# A Helical Minibinder Against Initiation Factor IF-3

We start with a 73-residue minibinder that lays two helices across bacterial translation initiation factor IF-3.

The target sequence: MRISRKKRPKKKLIPHYNVNEKITAEQLRLLGDDGSNIGVFSLSEALRMAKEEDLDLVEINPKSDPPVAQLKNFKHFKYQKEKEVRKQRSNTHISDIKGVRLSMRIGKGDIETKKKQAEKFLSRGDKVRLEIILRGAERYKTPLAYKVVEDFFALLSENMNVKFEQETKRQGNKITAIITKY

The starting design: SAAEREREIERIFDQIRGALRALRKARKLLRELNANPSAGNEALAPKTRREIAELRRRRSELADQHDEVKARQ

Predicted complex (target, then binder):
């Protein structure tokens, strides 16, 4: 048995984030305030969008290629992240992540069933991991899989206030995203 | 030409920013509808959510066009 009862950073509440002009990448994958993908933009384009929206440009994943940035109110983002860390340290309830699998050509009946399943998990305070497994020729249709995820997110948005906690991304033959209620 | 491509990139970028402004307005409305639940507002909230979804799809389409034009020679 490992010594595993303690797993927390001591002196940092949250990681450092590069914000606005401190970002050095030439191009960024830009996420909206709700975590949905806007697209890939130059730093100057991303900064112009942030200024117009009266938001900050926050580099949330500098290790991605291109790095991922999000339009957020940074003070609010920082406060929420610090609040999450404090809850973990105080043994507050930790929400689960529940998987919901979609297919590239999901039918209307199946999509309604999956929607109800996701709504149930989200209503309980759980997070939902959307997952598409690309098979055969589907492996060449990544943009279509992204649209399926975005369309499903839009359906959930019809009845609930939801946001992406983890952006839609591909890892091998799998497309994933994590959605949370807010 | 390079000048024409640059103008087209800027035009598409302006449209993306327009979609962002529309999303901001629709989200504000949705927050107001959710904060004041009445029979009328309950009927309007799903409609507003669908509008938000459509605007996100339009924004995604414009982003694809932006990428495509930037990749041209």

On the binder's first helix, Phe13, Ile16 and Leu20 cover a hydrophobic patch formed by target Phe41 and Met49, while nearby arginines pair with target Glu52 and Glu53. The second helix runs from target Glu158, past Phe153 and Ile38, to Glu45. All structures and outcomes here are computed, so treat them as likely but untested predictions.

## The arginines of the second helix

Our first mutant changes arginine 59 to tyrosine. The arginine hydrogen-bonds to target Ser36 and rests on Ile38. This change decreases predicted affinity. Tyrosine still touches Ile38 and bonds to its backbone, but that apparently does not replace the Ser36 bond. The starting design remains the incumbent, our best so far, on which the next mutant is built.

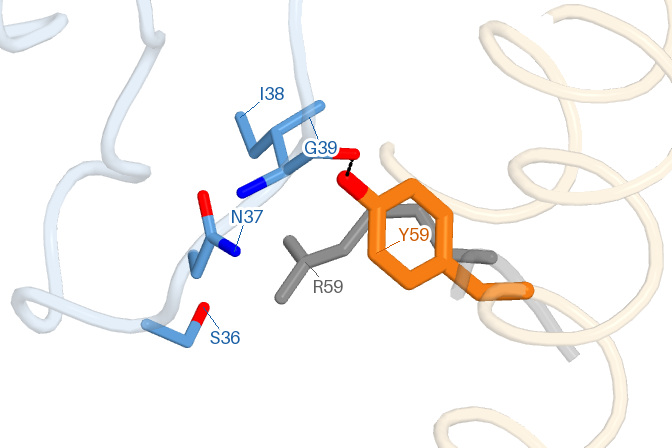
Arginine 59 (gray) to tyrosine (orange), with target Ser36 through Gly39 in blue. Here and below, any dashes link polar atoms that lie close in one sampled model; the text follows the consensus of the predictions, so the two can differ.

Next we examine arginine 49 to tyrosine, where the arginine lies against target Glu158. Modelled binding is greatly diminished. The ring finds no lasting partner, perhaps because it cannot follow the surface as the flexible arginine does.

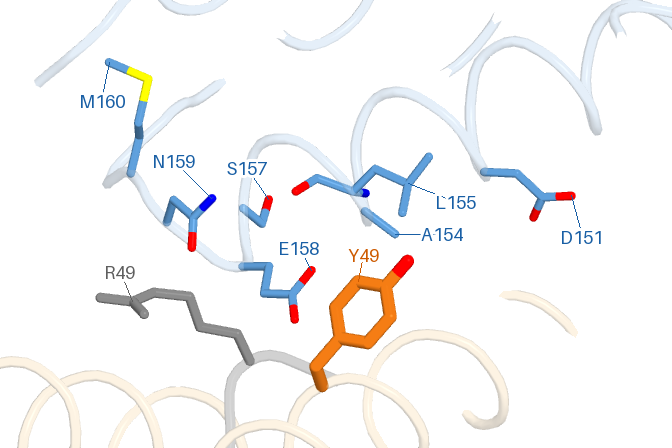
Arginine 49 to tyrosine, near target Ser157 through Met160.

Now take arginine 56 to tyrosine. This arginine forms a salt bridge with target Asp34, touches Phe153 and hydrogen-bonds to Ser157. What the change does to predicted binding is strengthen it, and this mutant becomes the incumbent. Tyrosine hydrogen-bonds to Asp34 and nestles against Asp34, Phe153, Ala154 and Ser157, while binder Leu30, Arg49 and Ala53 gain contacts nearby. The site seems to suit a ring with a polar tip.

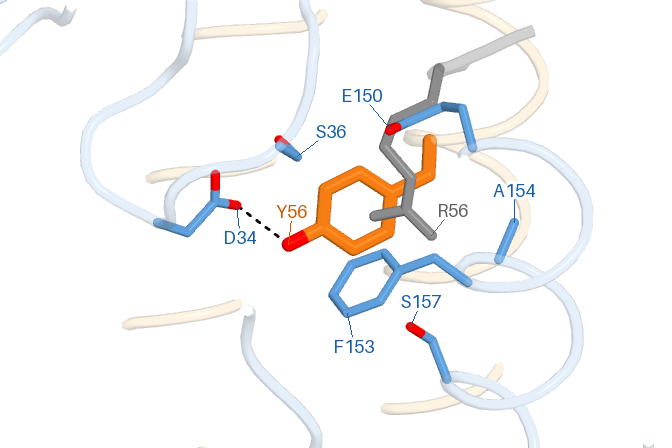
Arginine 56 to tyrosine, among target Asp34, Phe153, Ala154 and Ser157.

## Polar contacts around the interface

Arginine 27 to glutamine alters a first-helix residue salt-bridged to target Asp34. Computed affinity turns out essentially unchanged, and a tie leaves the incumbent in place. Glutamine hydrogen-bonds to Asp34, suggesting that a neutral partner suffices.

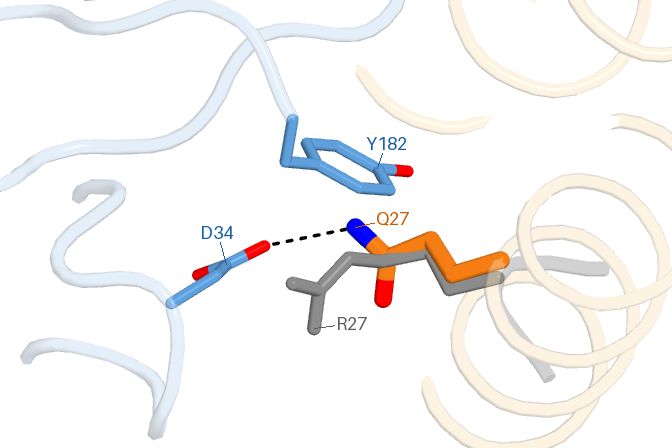
Arginine 27 to glutamine, with target Asp34 and Tyr182.

On the second helix, arginine 57 to methionine replaces a charged partner of target Glu158. The change does not appreciably alter predicted affinity. Methionine makes no stable contact, and the binder shifts, losing contacts at positions 30, 49 and 53 while its Arg21 meets target Glu52. The salt bridge appears dispensable.

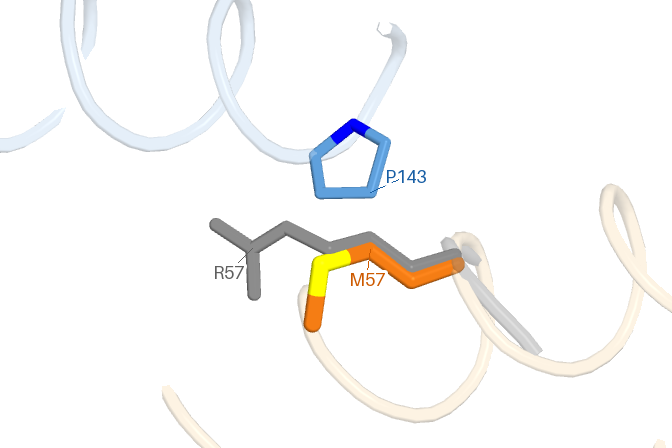
Arginine 57 to methionine, near target Pro143, with the old binder laid onto the new pose.

Consider leucine 30 to aspartate, where the first helix leans on target Asn161. Modelled binding is largely unaffected. Aspartate hydrogen-bonds to the same asparagine, plausibly an even trade.

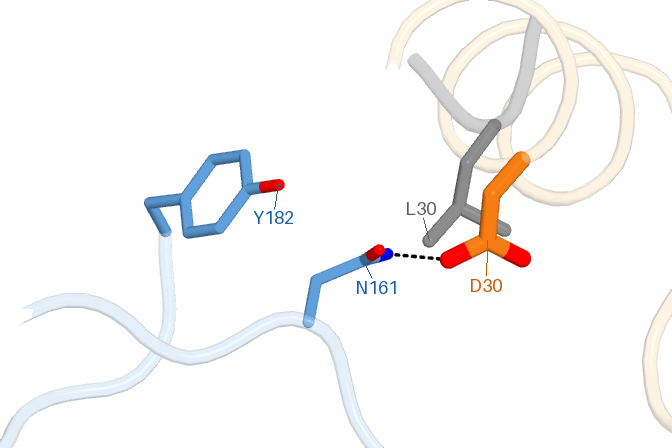
Leucine 30 to aspartate, with target Asn161 and Tyr182.

Histidine 66 to isoleucine replaces a second-helix ring that touches target Phe41 and hydrogen-bonds to Glu45. The predicted effect is to weaken binding sharply. The mutant cannot be placed reliably on the target, so we can only infer that histidine's combination of flat shape and polarity matters.

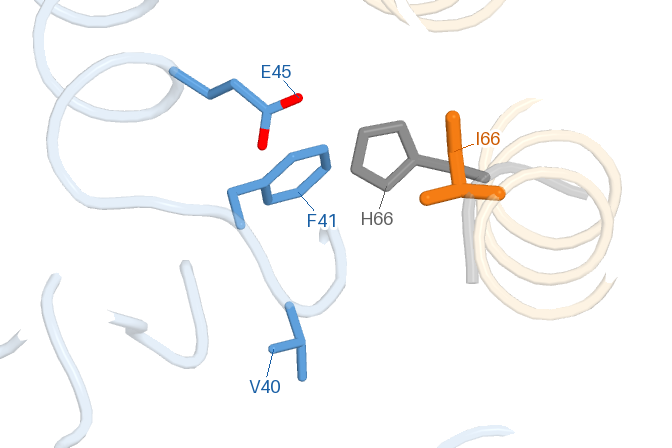
Histidine 66 to isoleucine, laid onto the earlier design's pose, with target Val40, Phe41 and Glu45.

Three changes now come together: arginine 27 to histidine, asparagine 34 to histidine and tyrosine 56 to asparagine. Binder Arg27 and Tyr56 both hold target Asp34, while binder Asn34 grazes target Asn161. Predicted affinity turns out far lower, with no dependable bound arrangement. Losing the tyrosine ring is a plausible cause, but we cannot separate the three.

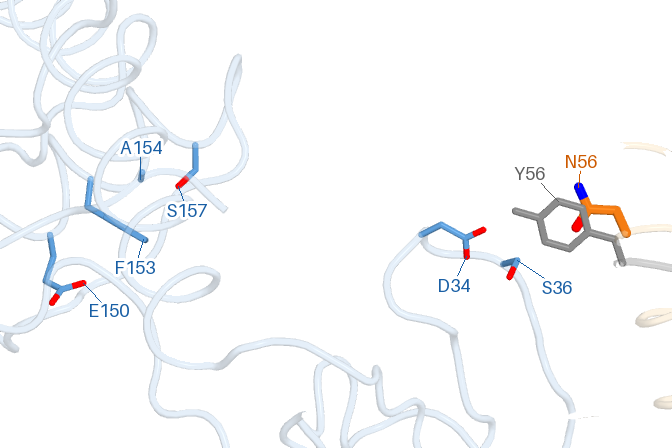
Tyrosine 56 to asparagine, with target Asp34, Phe153 and Ser157.

Early in the first helix, glutamate 10 to leucine replaces the salt-bridge partner of target Arg48. This leaves computed affinity about where it was. Leucine finds no steady partner, though binder Arg27 gains a hydrogen bond to target Tyr182. The bridge may contribute little.

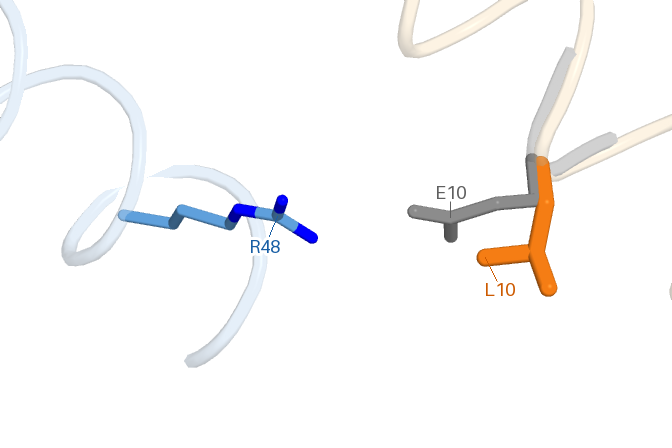
Glutamate 10 to leucine, beside target Arg48.

Here we examine arginine 50 to tyrosine, at a second-helix position that only brushes target Glu158. Predicted binding is practically unaffected. Tyrosine does not settle on the target. Binder Arg27 gains a bridge to target Asp33, possibly offsetting contacts lost at binder positions 30, 49 and 53.

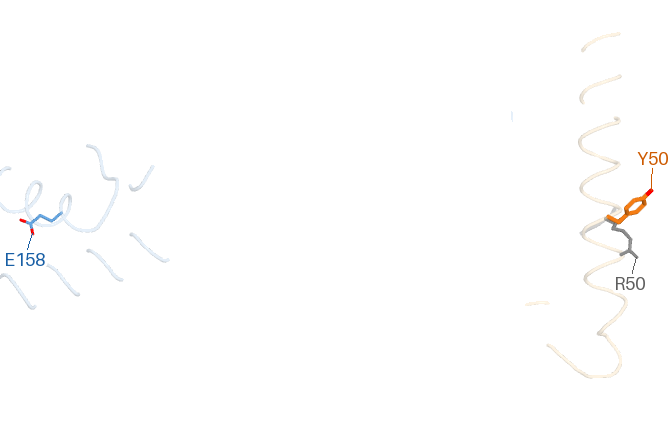
Arginine 50 to tyrosine, beside target Glu158.

The next mutant combines arginine 21 to asparagine, arginine 31 to lysine and arginine 57 to glycine. On the target, the first skims Glu52 and Glu53, the second skims Tyr182, and the third pairs with Glu158. Together they weaken modelled binding. The binder shifts: Asn21 makes a backbone hydrogen bond with target Glu53, Lys31 has no steady partner, and Gly57 barely reaches the region around target Tyr140. Glycine may loosen the helix, though its effect is not isolated.

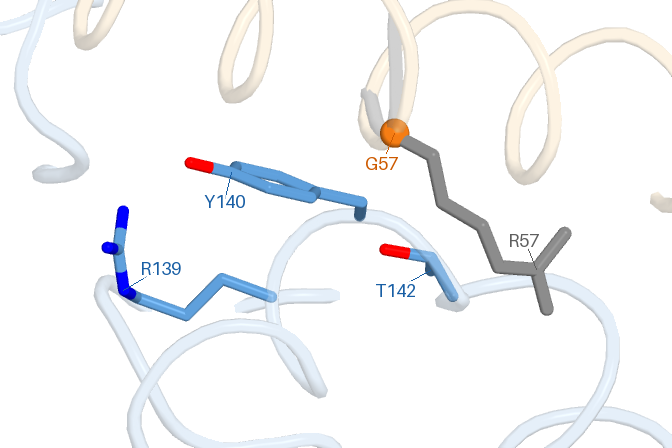
Arginine 57 to glycine, near target Arg139, Tyr140 and Thr142, with the old binder laid onto the new pose.

## The hydrophobic patch and its flanks

Now take arginine 17 to isoleucine, on the first helix. The arginine touches target Met49 and bridges to Glu52, but sits close to the target's positive Arg48. Predicted affinity turns out higher, giving a new incumbent. Isoleucine rests against Glu52, and binder Asp14 gains a salt bridge to Arg48. Relief of charge repulsion is a likely reason.

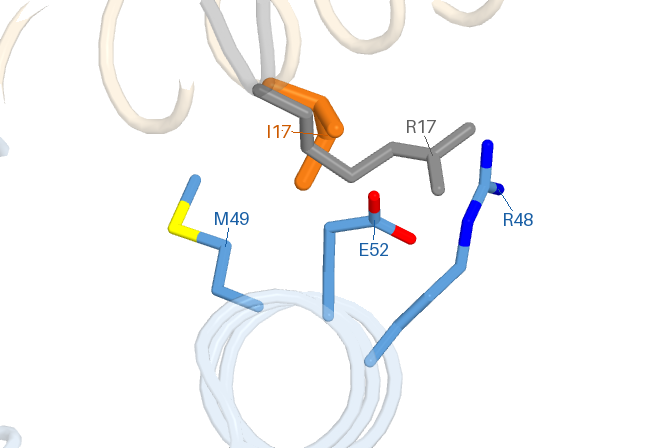
Arginine 17 to isoleucine, with target Arg48, Met49 and Glu52.

Along the second helix, we combine arginine 49 to histidine, aspartate 64 to alanine and histidine 66 to isoleucine. Their respective target partners are Glu158 through Met160, Lys147, and Phe41 with Glu45. These changes decrease computed affinity. His49 contacts target Ser157 through Asn161, but Ala64 touches Lys147 without a salt bridge and Ile66 scarcely reaches Phe41. That fits the earlier loss at position 66, without proving the cause.

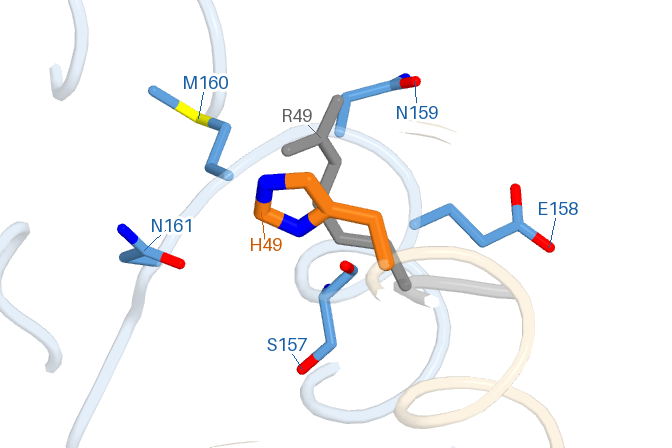
Arginine 49 to histidine, with target Ser157 through Asn161.

On the first helix, consider phenylalanine 13 to serine, aspartate 14 to serine and isoleucine 17 to methionine. The phenylalanine covers target Phe41, Glu45, Arg48 and Met49, the aspartate pairs with Arg48, and the isoleucine touches Glu52. Modelled binding is diminished. Ser13 hydrogen-bonds to Glu45, Ser14 loses hold, and Met17 reaches target Met49 and Glu53. A small serine probably leaves the patch poorly covered.

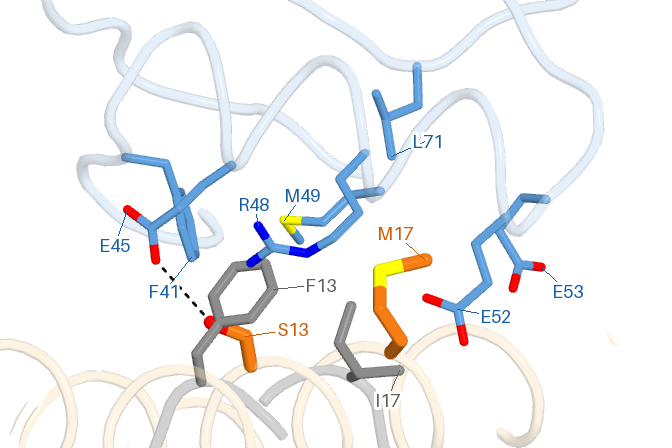
Phenylalanine 13 to serine and isoleucine 17 to methionine, with target Phe41, Glu45, Met49 and Glu53.

Next come phenylalanine 13 to tyrosine, alanine 53 to leucine and arginine 59 to methionine. The phenylalanine covers that same patch, the alanine sits against target Ser157 and Glu158, and the arginine holds Ser36 and Ile38. Their predicted effect is to weaken binding greatly. In a shifted pose, Tyr13 hydrogen-bonds to target Glu52 and the Met49 backbone, Leu53 moves to target Lys147 and Glu150, and Met59 hardly makes contact. Leucine's bulk or the new hydroxyl may displace the helices.

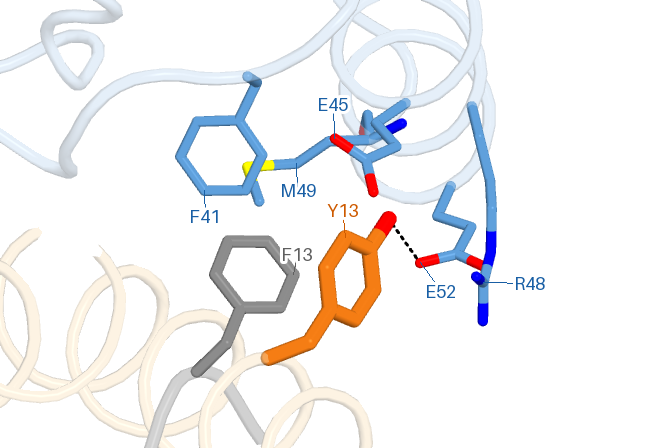
Phenylalanine 13 to tyrosine, with target Phe41, Arg48, Met49 and Glu52.

Arginine 27 to glutamine returns on the present incumbent, where the arginine still pairs with target Asp34. Computed affinity turns out about the same. Glutamine again supplies a hydrogen bond, so the charge seems optional.

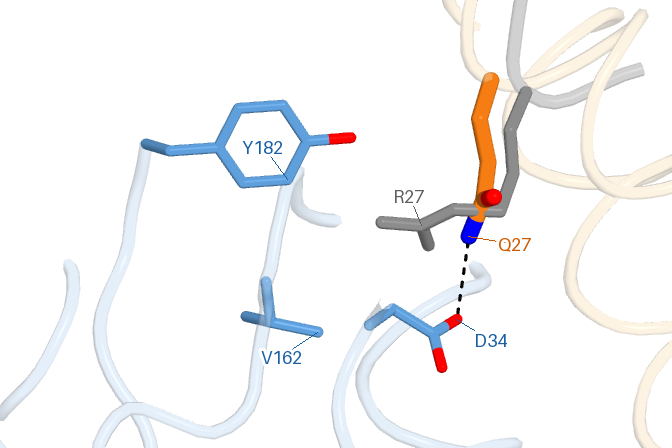
Arginine 27 to glutamine, with target Asp34, Val162 and Tyr182.

Another mutant joins isoleucine 17 to valine, tyrosine 56 to arginine and lysine 70 to glutamate. On the target, the isoleucine touches Glu52, the tyrosine holds Asp34, Phe153 and Ser157, and the lysine grazes Ser42 and Glu45. These changes greatly decrease predicted affinity. Val17 keeps its contact, but Arg56 rests only on target Ala154, and Glu70 faces the negative Glu45. Lost ring packing and repulsion may both contribute.

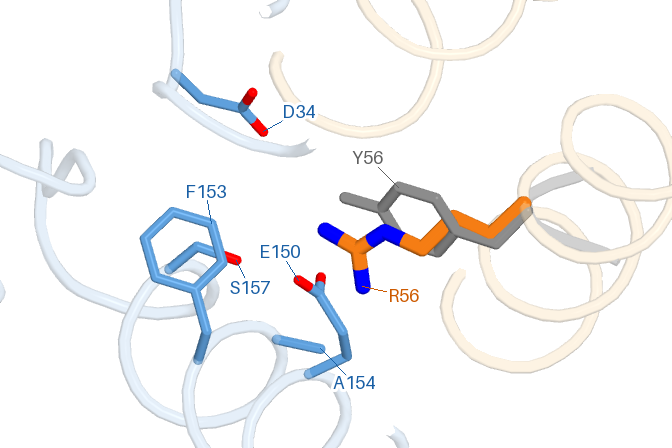
Tyrosine 56 to arginine, near target Asp34, Phe153 and Ala154, with the old binder laid onto the new pose.

Here we examine leucine 20 to valine, alanine 63 to valine and aspartate 64 to glutamate. On the target, the leucine touches Ile38, Met49 and Glu53, the alanine brushes Ile38, and the aspartate bridges to Lys147. Modelled binding is enhanced, and all three are kept. Val20 retains only Glu53, Val63 settles against Ile38, and Glu64 barely meets Lys147, while binder Arg21 gains bonds to target Glu52 and Glu53. Redistributed bulk may seat the helices better, but no single change earns the credit.

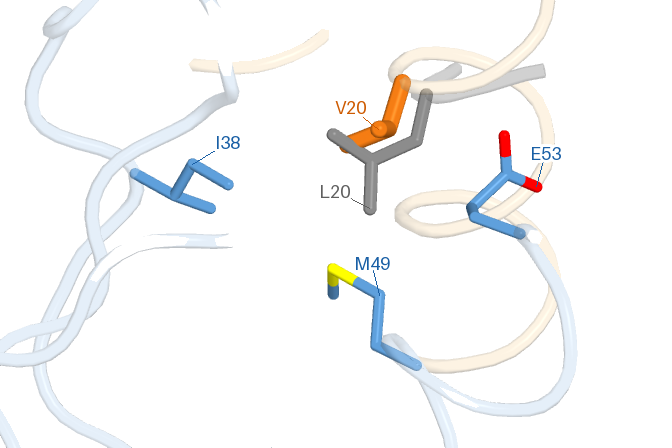
Leucine 20 to valine, with target Ile38, Met49 and Glu53.

## The interface as a whole

That mutant is the overall best, carrying Ile17, Val20, Tyr56, Val63 and Glu64. It is predicted to bind far better than the start, through a confidently modelled interface.

Its sequence: SAAEREREIERIFDQIIGAVRALRKARKLLRELNANPSAGNEALAPKTRREIAELYRRRSELVEQHDEVKARQ

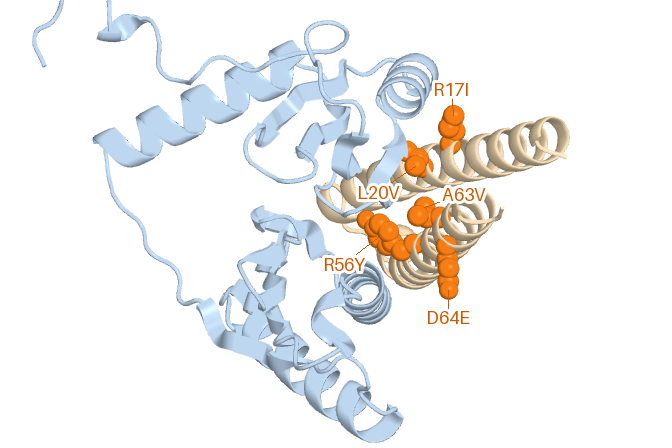
The final complex, with the target pale blue, the binder pale orange and side chains that differ from the start as orange spheres.

So what does this target want? The predictions favor tyrosine at binder position 56, joining target Asp34 to the Phe153 helix, and nonpolar cover for target Phe41, Met49 and Ile38, supplied by Phe13, Ile16, Ile17 and Val63. They also favor keeping His66, Arg49 and Arg59, whose side chains combine packing surface with polarity. The evidence for Phe13, the valines and a small residue at 53 comes only from combined changes.

Binder positions 10, 27, 30, 50 and 57 tolerate the single changes tried, so not every salt bridge appears essential. The predictions argue against arginine at 17 beside target Arg48, tyrosine at 49 or 59, isoleucine at 66 and, less certainly, glycine at 57 or a negative charge at 70 facing target Glu45.